# Refining a helical minibinder against a (2Fe-2S) ferredoxin domain

A surface that mixes charged and nonpolar patches poses a double chemical problem: a binder must cover the oily parts while supplying partners for the polar groups it shields from water. The site considered here, on a (2Fe-2S) ferredoxin domain-containing protein from Oscillochloridaceae, combined arginine-bearing helices with largely nonpolar strands and loops containing glycine and proline.

Target sequence: MGKRDRERGPSIEQVARNGQPCIAVCGGKHCLRAGGGMIQQAAEAAVQEAGLTQAVTVVQTRCQDFCDDGPVLTLVPGMYPYLRLCPVSTRQIVLEHVRDGRPVLEKLHRRMRKRLARKLDLD

Starting minibinder, 67 residues: QELAAKNEEKLDFFIDVYREMRRASKKKKGGKKAADEELDERIDRMIEVSQDFFMESIRQRLKEAQQ

In silico complex, binder last:
């Protein structure tokens, strides 16, 4: 809760290096303008709904440099960037990926989505 | 000690692949390149381990919360 840094919190790399499971919501100017605060609220509500409040932390980070694709969140560790989010898709990501282990391919970064879809089809 | 060092290597690898994906997102798409194929292979290797690592991290935190 002490997000009084001049950059509005940690970088995504700092959060990822911590090693604890987090939902890292992009707090860059473009993402906030696109609705990032609503995304953070949706993620927090979904974590509570899923019963994961003691296991997964929602964290606002500095700009994650996906500004044309905001709002953005990234699941860490493992580094899963999810783009162009709304509250509904954010809740879906928390329930399906974070709780149930099923990535939501539609919103996943395109390059990672393509590779992950191929891997899942081969299994 | 070895387990902690092994986890740090995985986190560094995940971060490095993430940075490469971010960097690649800033350039326009074109035909195939050797660099794009190399990145795809690194993403594949990341995916092989990252999902289990992420889900196990959550399970471990839930276990600790029972204390």
């Amino acid at each position: 809760m002490g997000k009084r840094d001049r950059e509005r919190g940690p970088s995504i790399e700092q959060v990822a290096r911590n090693g604890q499971p987090c939902i890292a919501v992009c707090g860059g100017k473009h993402c906030l303008r696109a609705g990032g605060g609503m995304i953070q609220q949706a993620a927090e509500a979904a974590v509570q709904e899923a019963g994961l409040t003691q296991a997964v932390t929602v964290v606002q980070t500095r700009c994650q440099d996906f500004c044309d694709d905001g709002p953005v969140l990234t699941l860490v560790p493992g580094m899963y960037p999810y783009l162009r989010l709304c509250p509904v898709s954010t809740r879906q990501i928390v329930l399906e990926h974070v709780r149930d282990g099923r990535p939501v391919l539609e919103k996943l970064h395109r390059r990672m989505r393509k590779r992950l879809a191929r891997k899942l089809d081969l299994d | 000690q070895e387990l902690a060092a092994k986890n740090e290597e995985k986190l560094d690898f995940f971060i490095d692949v993430y940075r490469e994906m971010r960097r690649a997102s800033k350039k326009k798409k074109g035909g195939k390149k050797a660099a794009d194929e190399e990145l795809d292979e690194r993403i594949d290797r990341m995916i092989e381990v990252s999902q289990d690592f992420f889900m196990e991290s959550i399970r471990q935190r839930l276990k600790e919360a029972q204390q």

All structures and binding effects described here were computed, and none was measured. Each mutant was made from, and compared with, the template, meaning the best design up to that point. Changes always refer to the binder, and target residues are identified as such.

## Mutant 1: F54I

F54I, in helix 2, ranked about level with the template. The phenylalanine had spread across target L75, V76, P77, H97 and V98. The smaller, branched isoleucine kept only L75 of that patch but reached target Y80, and binder M46 picked up target M79. These new contacts may have offset the losses. The template kept F54.

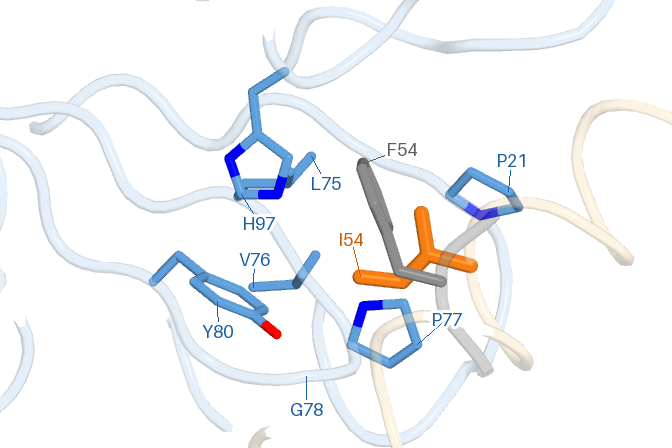
F54I among target L75, P77, Y80 and H97, with the old side chain gray, the new one orange and target residues blue. Only one of the repeated predictions is pictured each time, with dashes for its possible hydrogen bonds; some don't hold up in repeat predictions, and the text doesn't count them.

## Mutant 2: L11K and F53N

Together, L11K in helix 1 and F53N in helix 2 were predicted to weaken binding. Both original side chains had rested against target P77, with the leucine also touching target R17 and G19. Lysine held only R17, hydrogen-bonding to its backbone, and asparagine found no lasting partner. Uncovering the nonpolar proline ring was a plausible cost, though neither change could be blamed alone. Both were dropped.

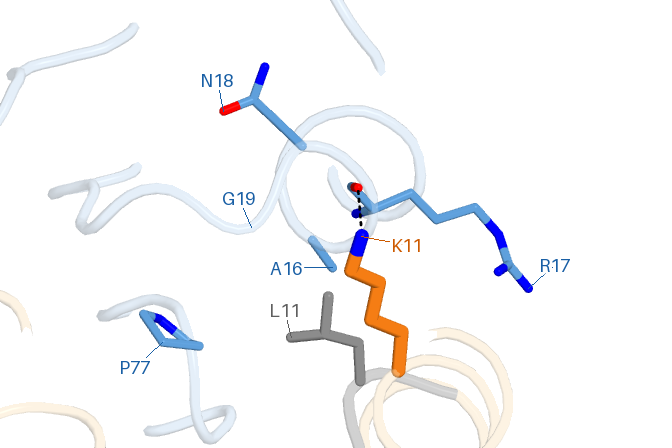
L11K beside target R17, G19 and P77.

## Mutant 3: F54M

F54M was computed to be roughly neutral. Methionine retained target L75 and P77 from the broader patch that the ring had covered, while binder E48 gained a salt bridge to target K119. As with isoleucine, this suggested that the position tolerated different nonpolar shapes. The template was unchanged.

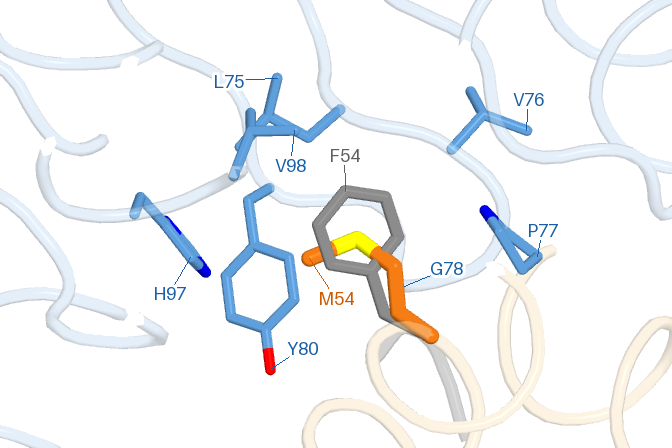
F54M with target L75, V76, P77, H97 and V98.

## Mutant 4: L39E

L39E, in helix 2, was expected to reduce affinity sharply. Leucine had lain against target R111, whose long side chain offers a hydrocarbon surface as well as a charge. Glutamate hardly reached it and formed no salt bridge, and binder K26 lost its pairing with target D65. An acid probably made a poor substitute for the nonpolar contact, especially near binder D36 and D40, so L39 stayed.

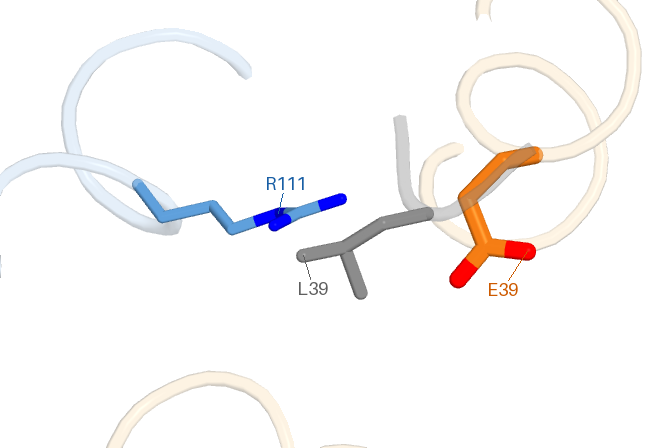
L39E near target R111, with the old binder overlaid on the new pose.

## Mutant 5: D40M and I43T

The helix 2 pair D40M and I43T underperformed in silico. Methionine stayed against target R115 but could not replace the aspartate's salt bridge to target R111. Threonine also kept R115, while giving up the isoleucine's contacts with target R111 and M112. Binder L39 lost R111 as well. A looser hold on that arginine may explain the result, but the changes were not tested separately, and neither was kept.

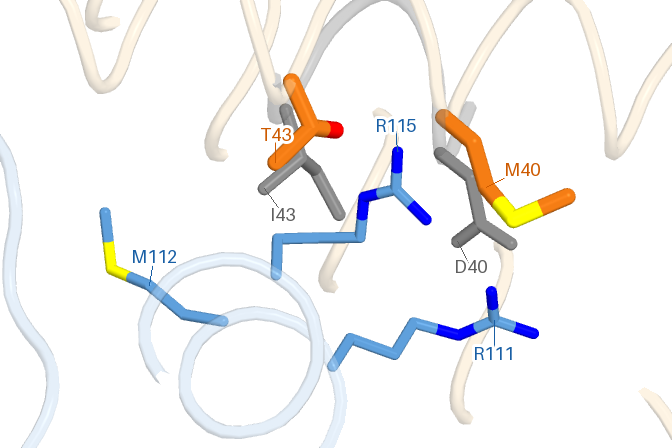
D40M and I43T facing target R111, M112 and R115.

## Mutant 6: K26R

K26R, in helix 1, left predicted binding about the same. Lysine had both leaned on target D65 and formed a salt bridge with it, and arginine preserved the bridge alone. Either positive side chain appeared adequate, and the template retained lysine.

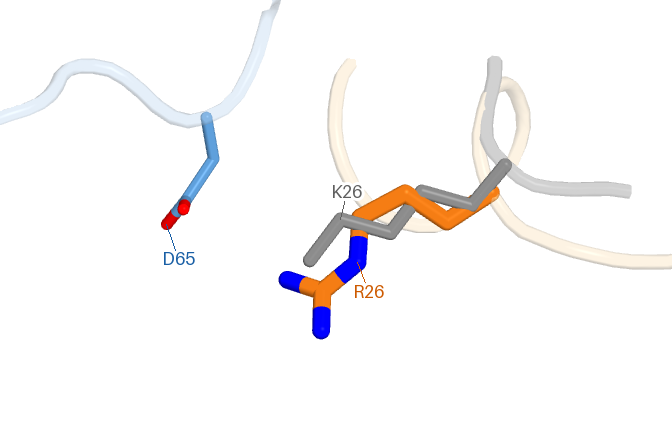
K26R next to target D65.

## Mutant 7: E48Q

E48Q, in helix 2, ranked alongside the template and was not adopted. Glutamate and glutamine each only grazed target K119, so removing the charge probably sacrificed little.

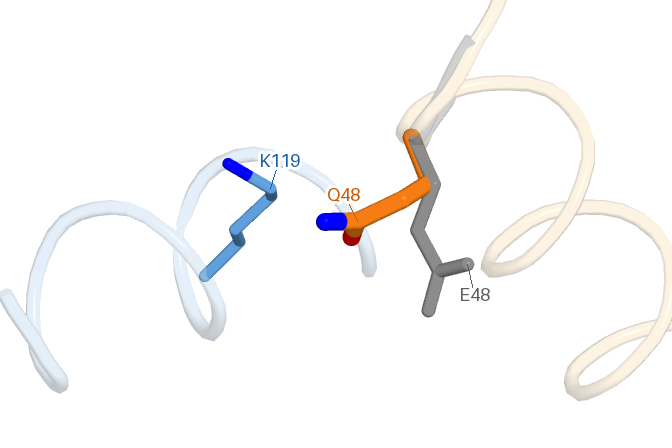
E48Q near target K119.

## Mutant 8: D36E

Lengthening a helix 2 acid with D36E was expected to have little effect on affinity. The aspartate's salt bridge to target R111 gave way to a backbone hydrogen bond with the same residue. Elsewhere, binder Y18 bonded to the backbone of target Q64, and binder E48 paired with target K119, perhaps balancing the exchange. D36 remained.

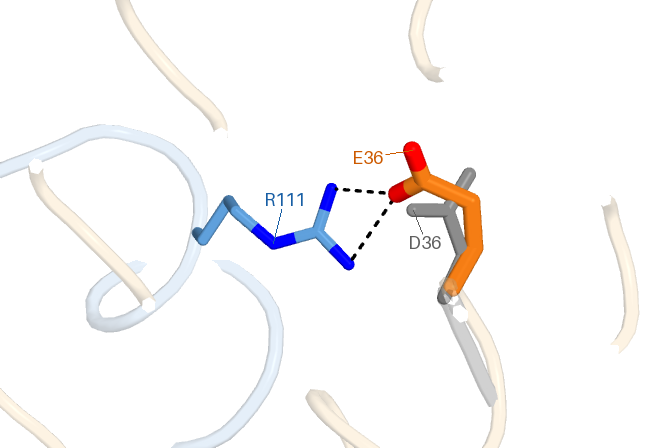
D36E beside target R111.

## Mutant 9: R61Q

R61Q, late in helix 2, performed much like the template in silico. Glutamine reproduced the arginine's hydrogen bond to target Q20 and its contacts with target P21 and A55. Reach and hydrogen bonding thus seemed more relevant than charge. The change was not carried forward.

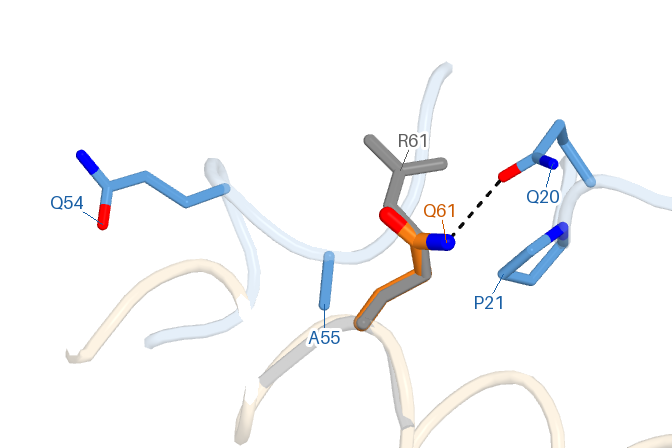
R61Q among target Q20, P21, Q54 and A55.

## Mutant 10: L11V

L11V was predicted neither to strengthen nor to weaken binding. The shorter valine kept target R17 and exchanged target G19 and P77 for A16. Binder F14 and I15 meanwhile met target M79, which may have compensated for the reduced cover on the proline. Leucine stayed in the template.

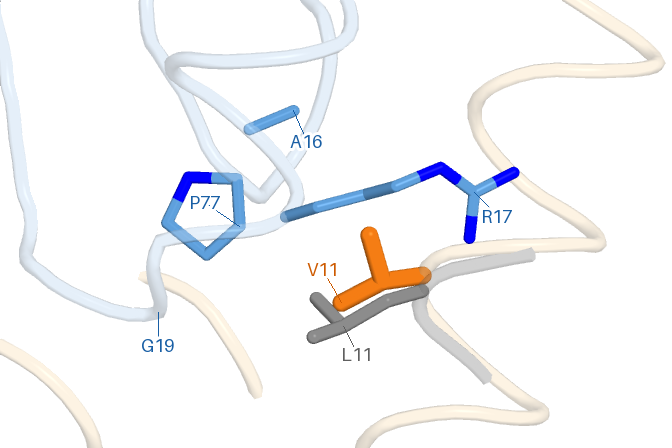
L11V with target A16, R17, G19 and P77.

## Mutant 11: S50F

S50F, in helix 2, was computed to be unfavorable. Serine had sat against target G78 and hydrogen-bonded to target Y80. Phenylalanine lost both interactions and merely brushed Y80, while binder F54 and I58 lost target P77 and V56, respectively. The bulky ring, with no hydroxyl to offer, probably fitted poorly in this close polar contact. It was discarded.

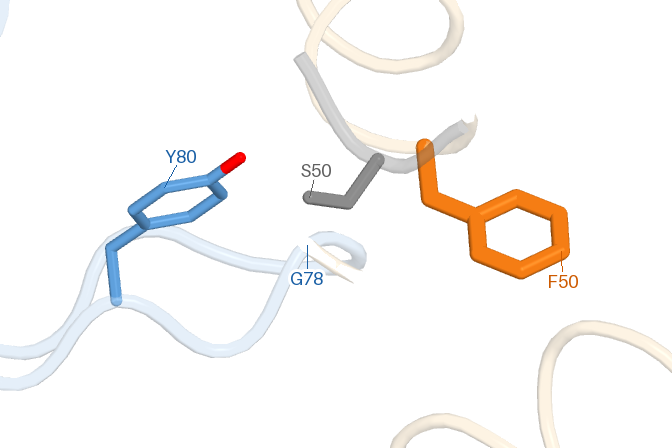
S50F beside target G78 and Y80.

## Mutant 12: I47L

I47L, in helix 2, ranked higher and became the new template. Leucine kept the isoleucine's contacts with target M112, R115 and L116 but let go of target K119, and binder I43 and M46 both lost target M112. These losses do not explain the improvement. Moving the branch point away from the backbone may have eased the fit, and leucine generally suits helices better than isoleucine does.

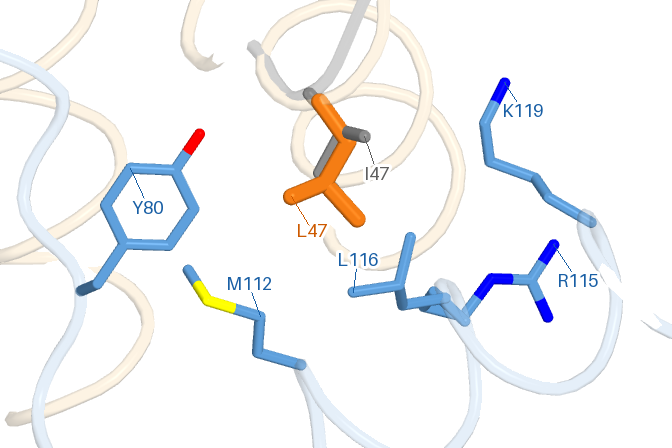
I47L among target M112, R115, L116 and K119.

## Mutant 13: S50N

Added to the I47L template, S50N was predicted to strengthen binding. Asparagine preserved the serine's contacts with target G78 and Y80, including the hydrogen bond to Y80, and added a bond to the G78 backbone. Binder Y18 also gained hydrogen bonds to target Q64 and T74.

Glycine leaves its backbone unusually accessible, and a compact amide could plausibly exploit this where serine was too short and phenylalanine lacked polar atoms. S50N joined the template.

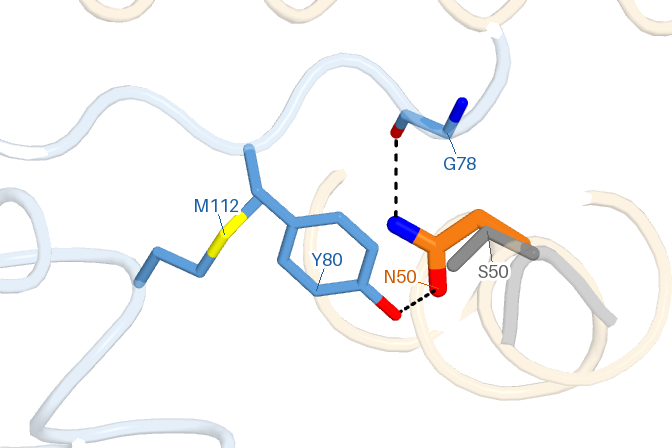
S50N with target G78, Y80 and M112.

## Mutant 14: D36Q

D36Q made no appreciable difference to the ranking. Neutral glutamine gave up the salt bridge to target R111 and made only glancing contact with it. That bridge therefore looked dispensable, in line with D36E, although the template kept aspartate.

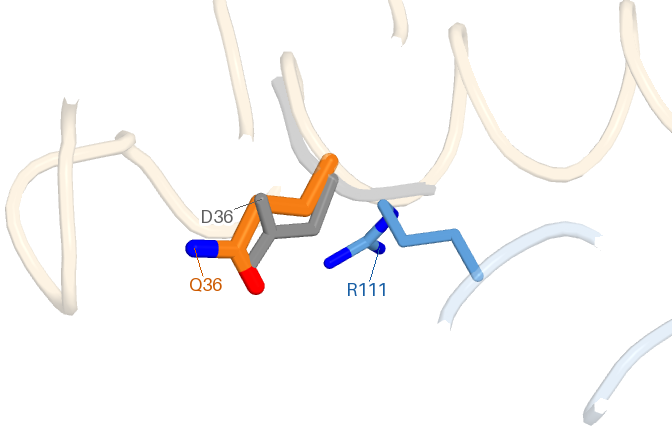
D36Q near target R111.

## Mutant 15: A24S

A24S, in helix 1, was computed to be essentially neutral. Alanine had been at the fringe of target R111, and serine only skimmed target H109 and R111. The added hydroxyl apparently found no useful partner, and the template stood.

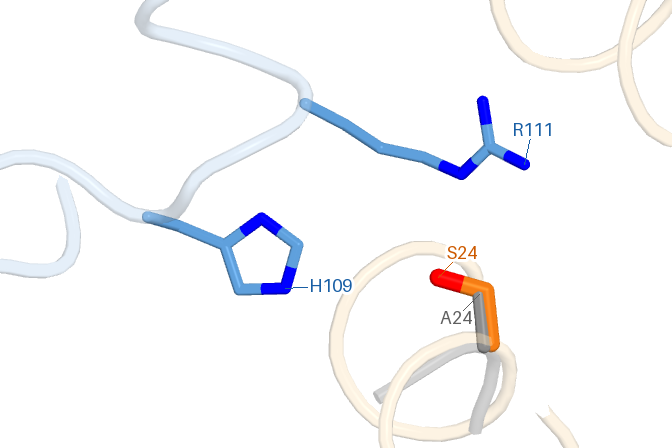
A24S beside target H109 and R111.

## Mutant 16: E8R and G31L

E8R in helix 1, combined with G31L in the connecting loop, outperformed the template in silico. Neither glutamate nor arginine at binder position 8 made a persistent target contact. Leucine just reached target R111, whereas glycine had had no stable partner. Binder A24 also settled against R111, and binder M21 lost target H109.

These small shifts offered no clear explanation, and the credit could not be assigned to either change. Both were carried forward.

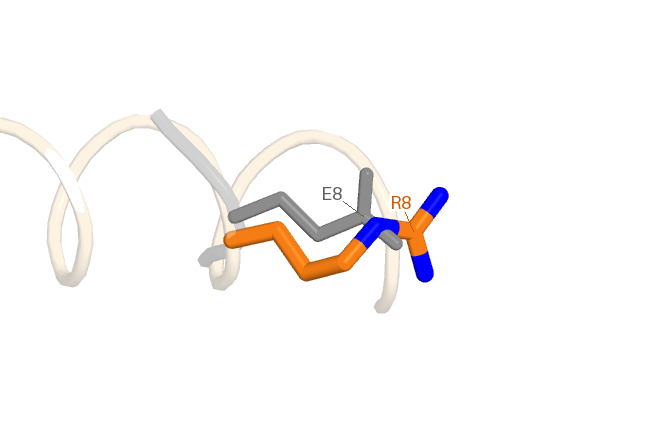
E8R, with no target residue close enough to be drawn.

## Mutant 17: F54I and L62K

F54I with L62K, both in helix 2, ranked far lower. Isoleucine touched target Y80 and H97 in place of the phenylalanine's broad patch. Leucine had nestled against target L52 and A55, but lysine made no sustained contact. Binder N50 and Q51 also lost their hydrogen bonds to target Y80.

Because F54I alone had been neutral, suspicion fell on placing a charge at a nonpolar contact. That earlier test used a different template, however, so a joint effect remained possible. Neither change was kept.

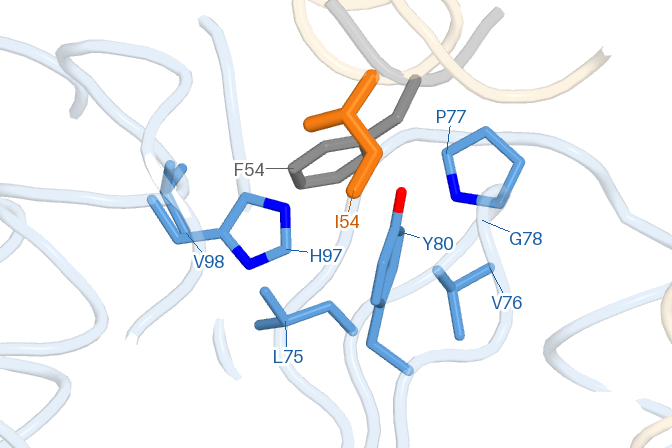
F54I among target L75, P77, Y80, H97 and V98.

## Mutant 18: F14V and L62F

Combining F14V in helix 1 with L62F was expected to reduce affinity greatly. Valine still touched target M79, as the original ring had, while the new phenylalanine kept target A55 but lost target L52. Binder L11 slipped off target P77, and binder Q51 again lost its hydrogen bonds to target Y80. Shrinking one side chain and enlarging another may have shifted how the helices sat, although their separate effects were unknown. The template was retained.

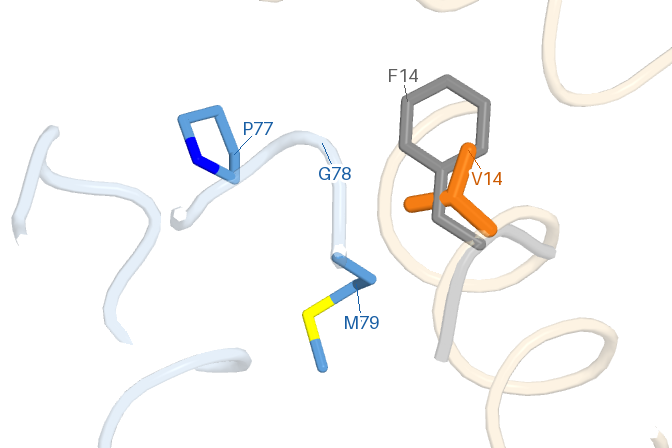
F14V near target P77, G78 and M79.

## The final design and what the predictions favor

The best design carried E8R, G31L, I47L and S50N. It ranked far higher than the starting design, and its interface was predicted with confidence.

Final sequence: QELAAKNREKLDFFIDVYREMRRASKKKKGLKKAADEELDERIDRMLEVNQDFFMESIRQRLKEAQQ

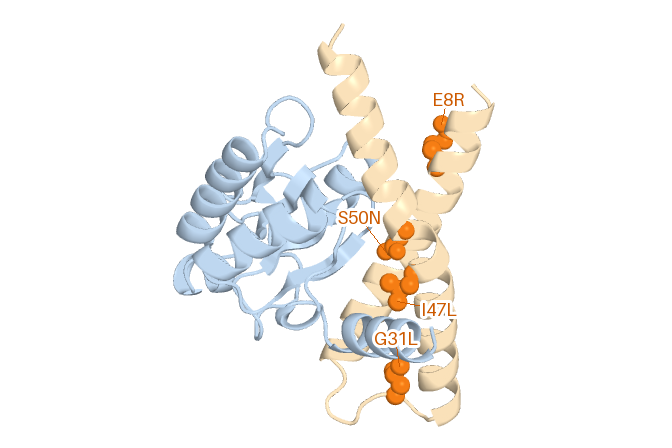
The whole final complex, with the target pale blue, the binder pale orange and the side chains that differ from the start as orange spheres.

Along helix 1, the modelled interface rested on nonpolar L11, F14, I15 and M21, with aromatic Y18 spanning target I12, F66, T74, M79 and P81. Binder D12, R22 and K26 supplied opposite charges for target R17, E13 and D65, respectively. Most of these positions were never varied, so their importance is inferred from contacts alone.

Along helix 2, the predictions favor nonpolar side chains at binder positions 39, 43 and 47 against the target helix bearing R111, M112 and R115, with leucine preferred to isoleucine at 47. Binder acids at 40 and 44 complement those arginines, while the charge at 36 appears optional. At binder position 50 they favor a compact polar side chain, with asparagine the best of those tried, hydrogen-bonding to target G78 and Y80 beside binder Q51. Binder position 54 tolerates several nonpolar shapes as single changes, and leucine remains the best-supported choice at 62.

The predictions argue against an acid at binder position 39, even with an arginine nearby, and against a bulky ring at 50. The paired changes add more tentative warnings: avoid stripping the nonpolar cover from target P77, loosening the hold on target R111, or giving up target L52 together with the hydrogen bonds to target Y80.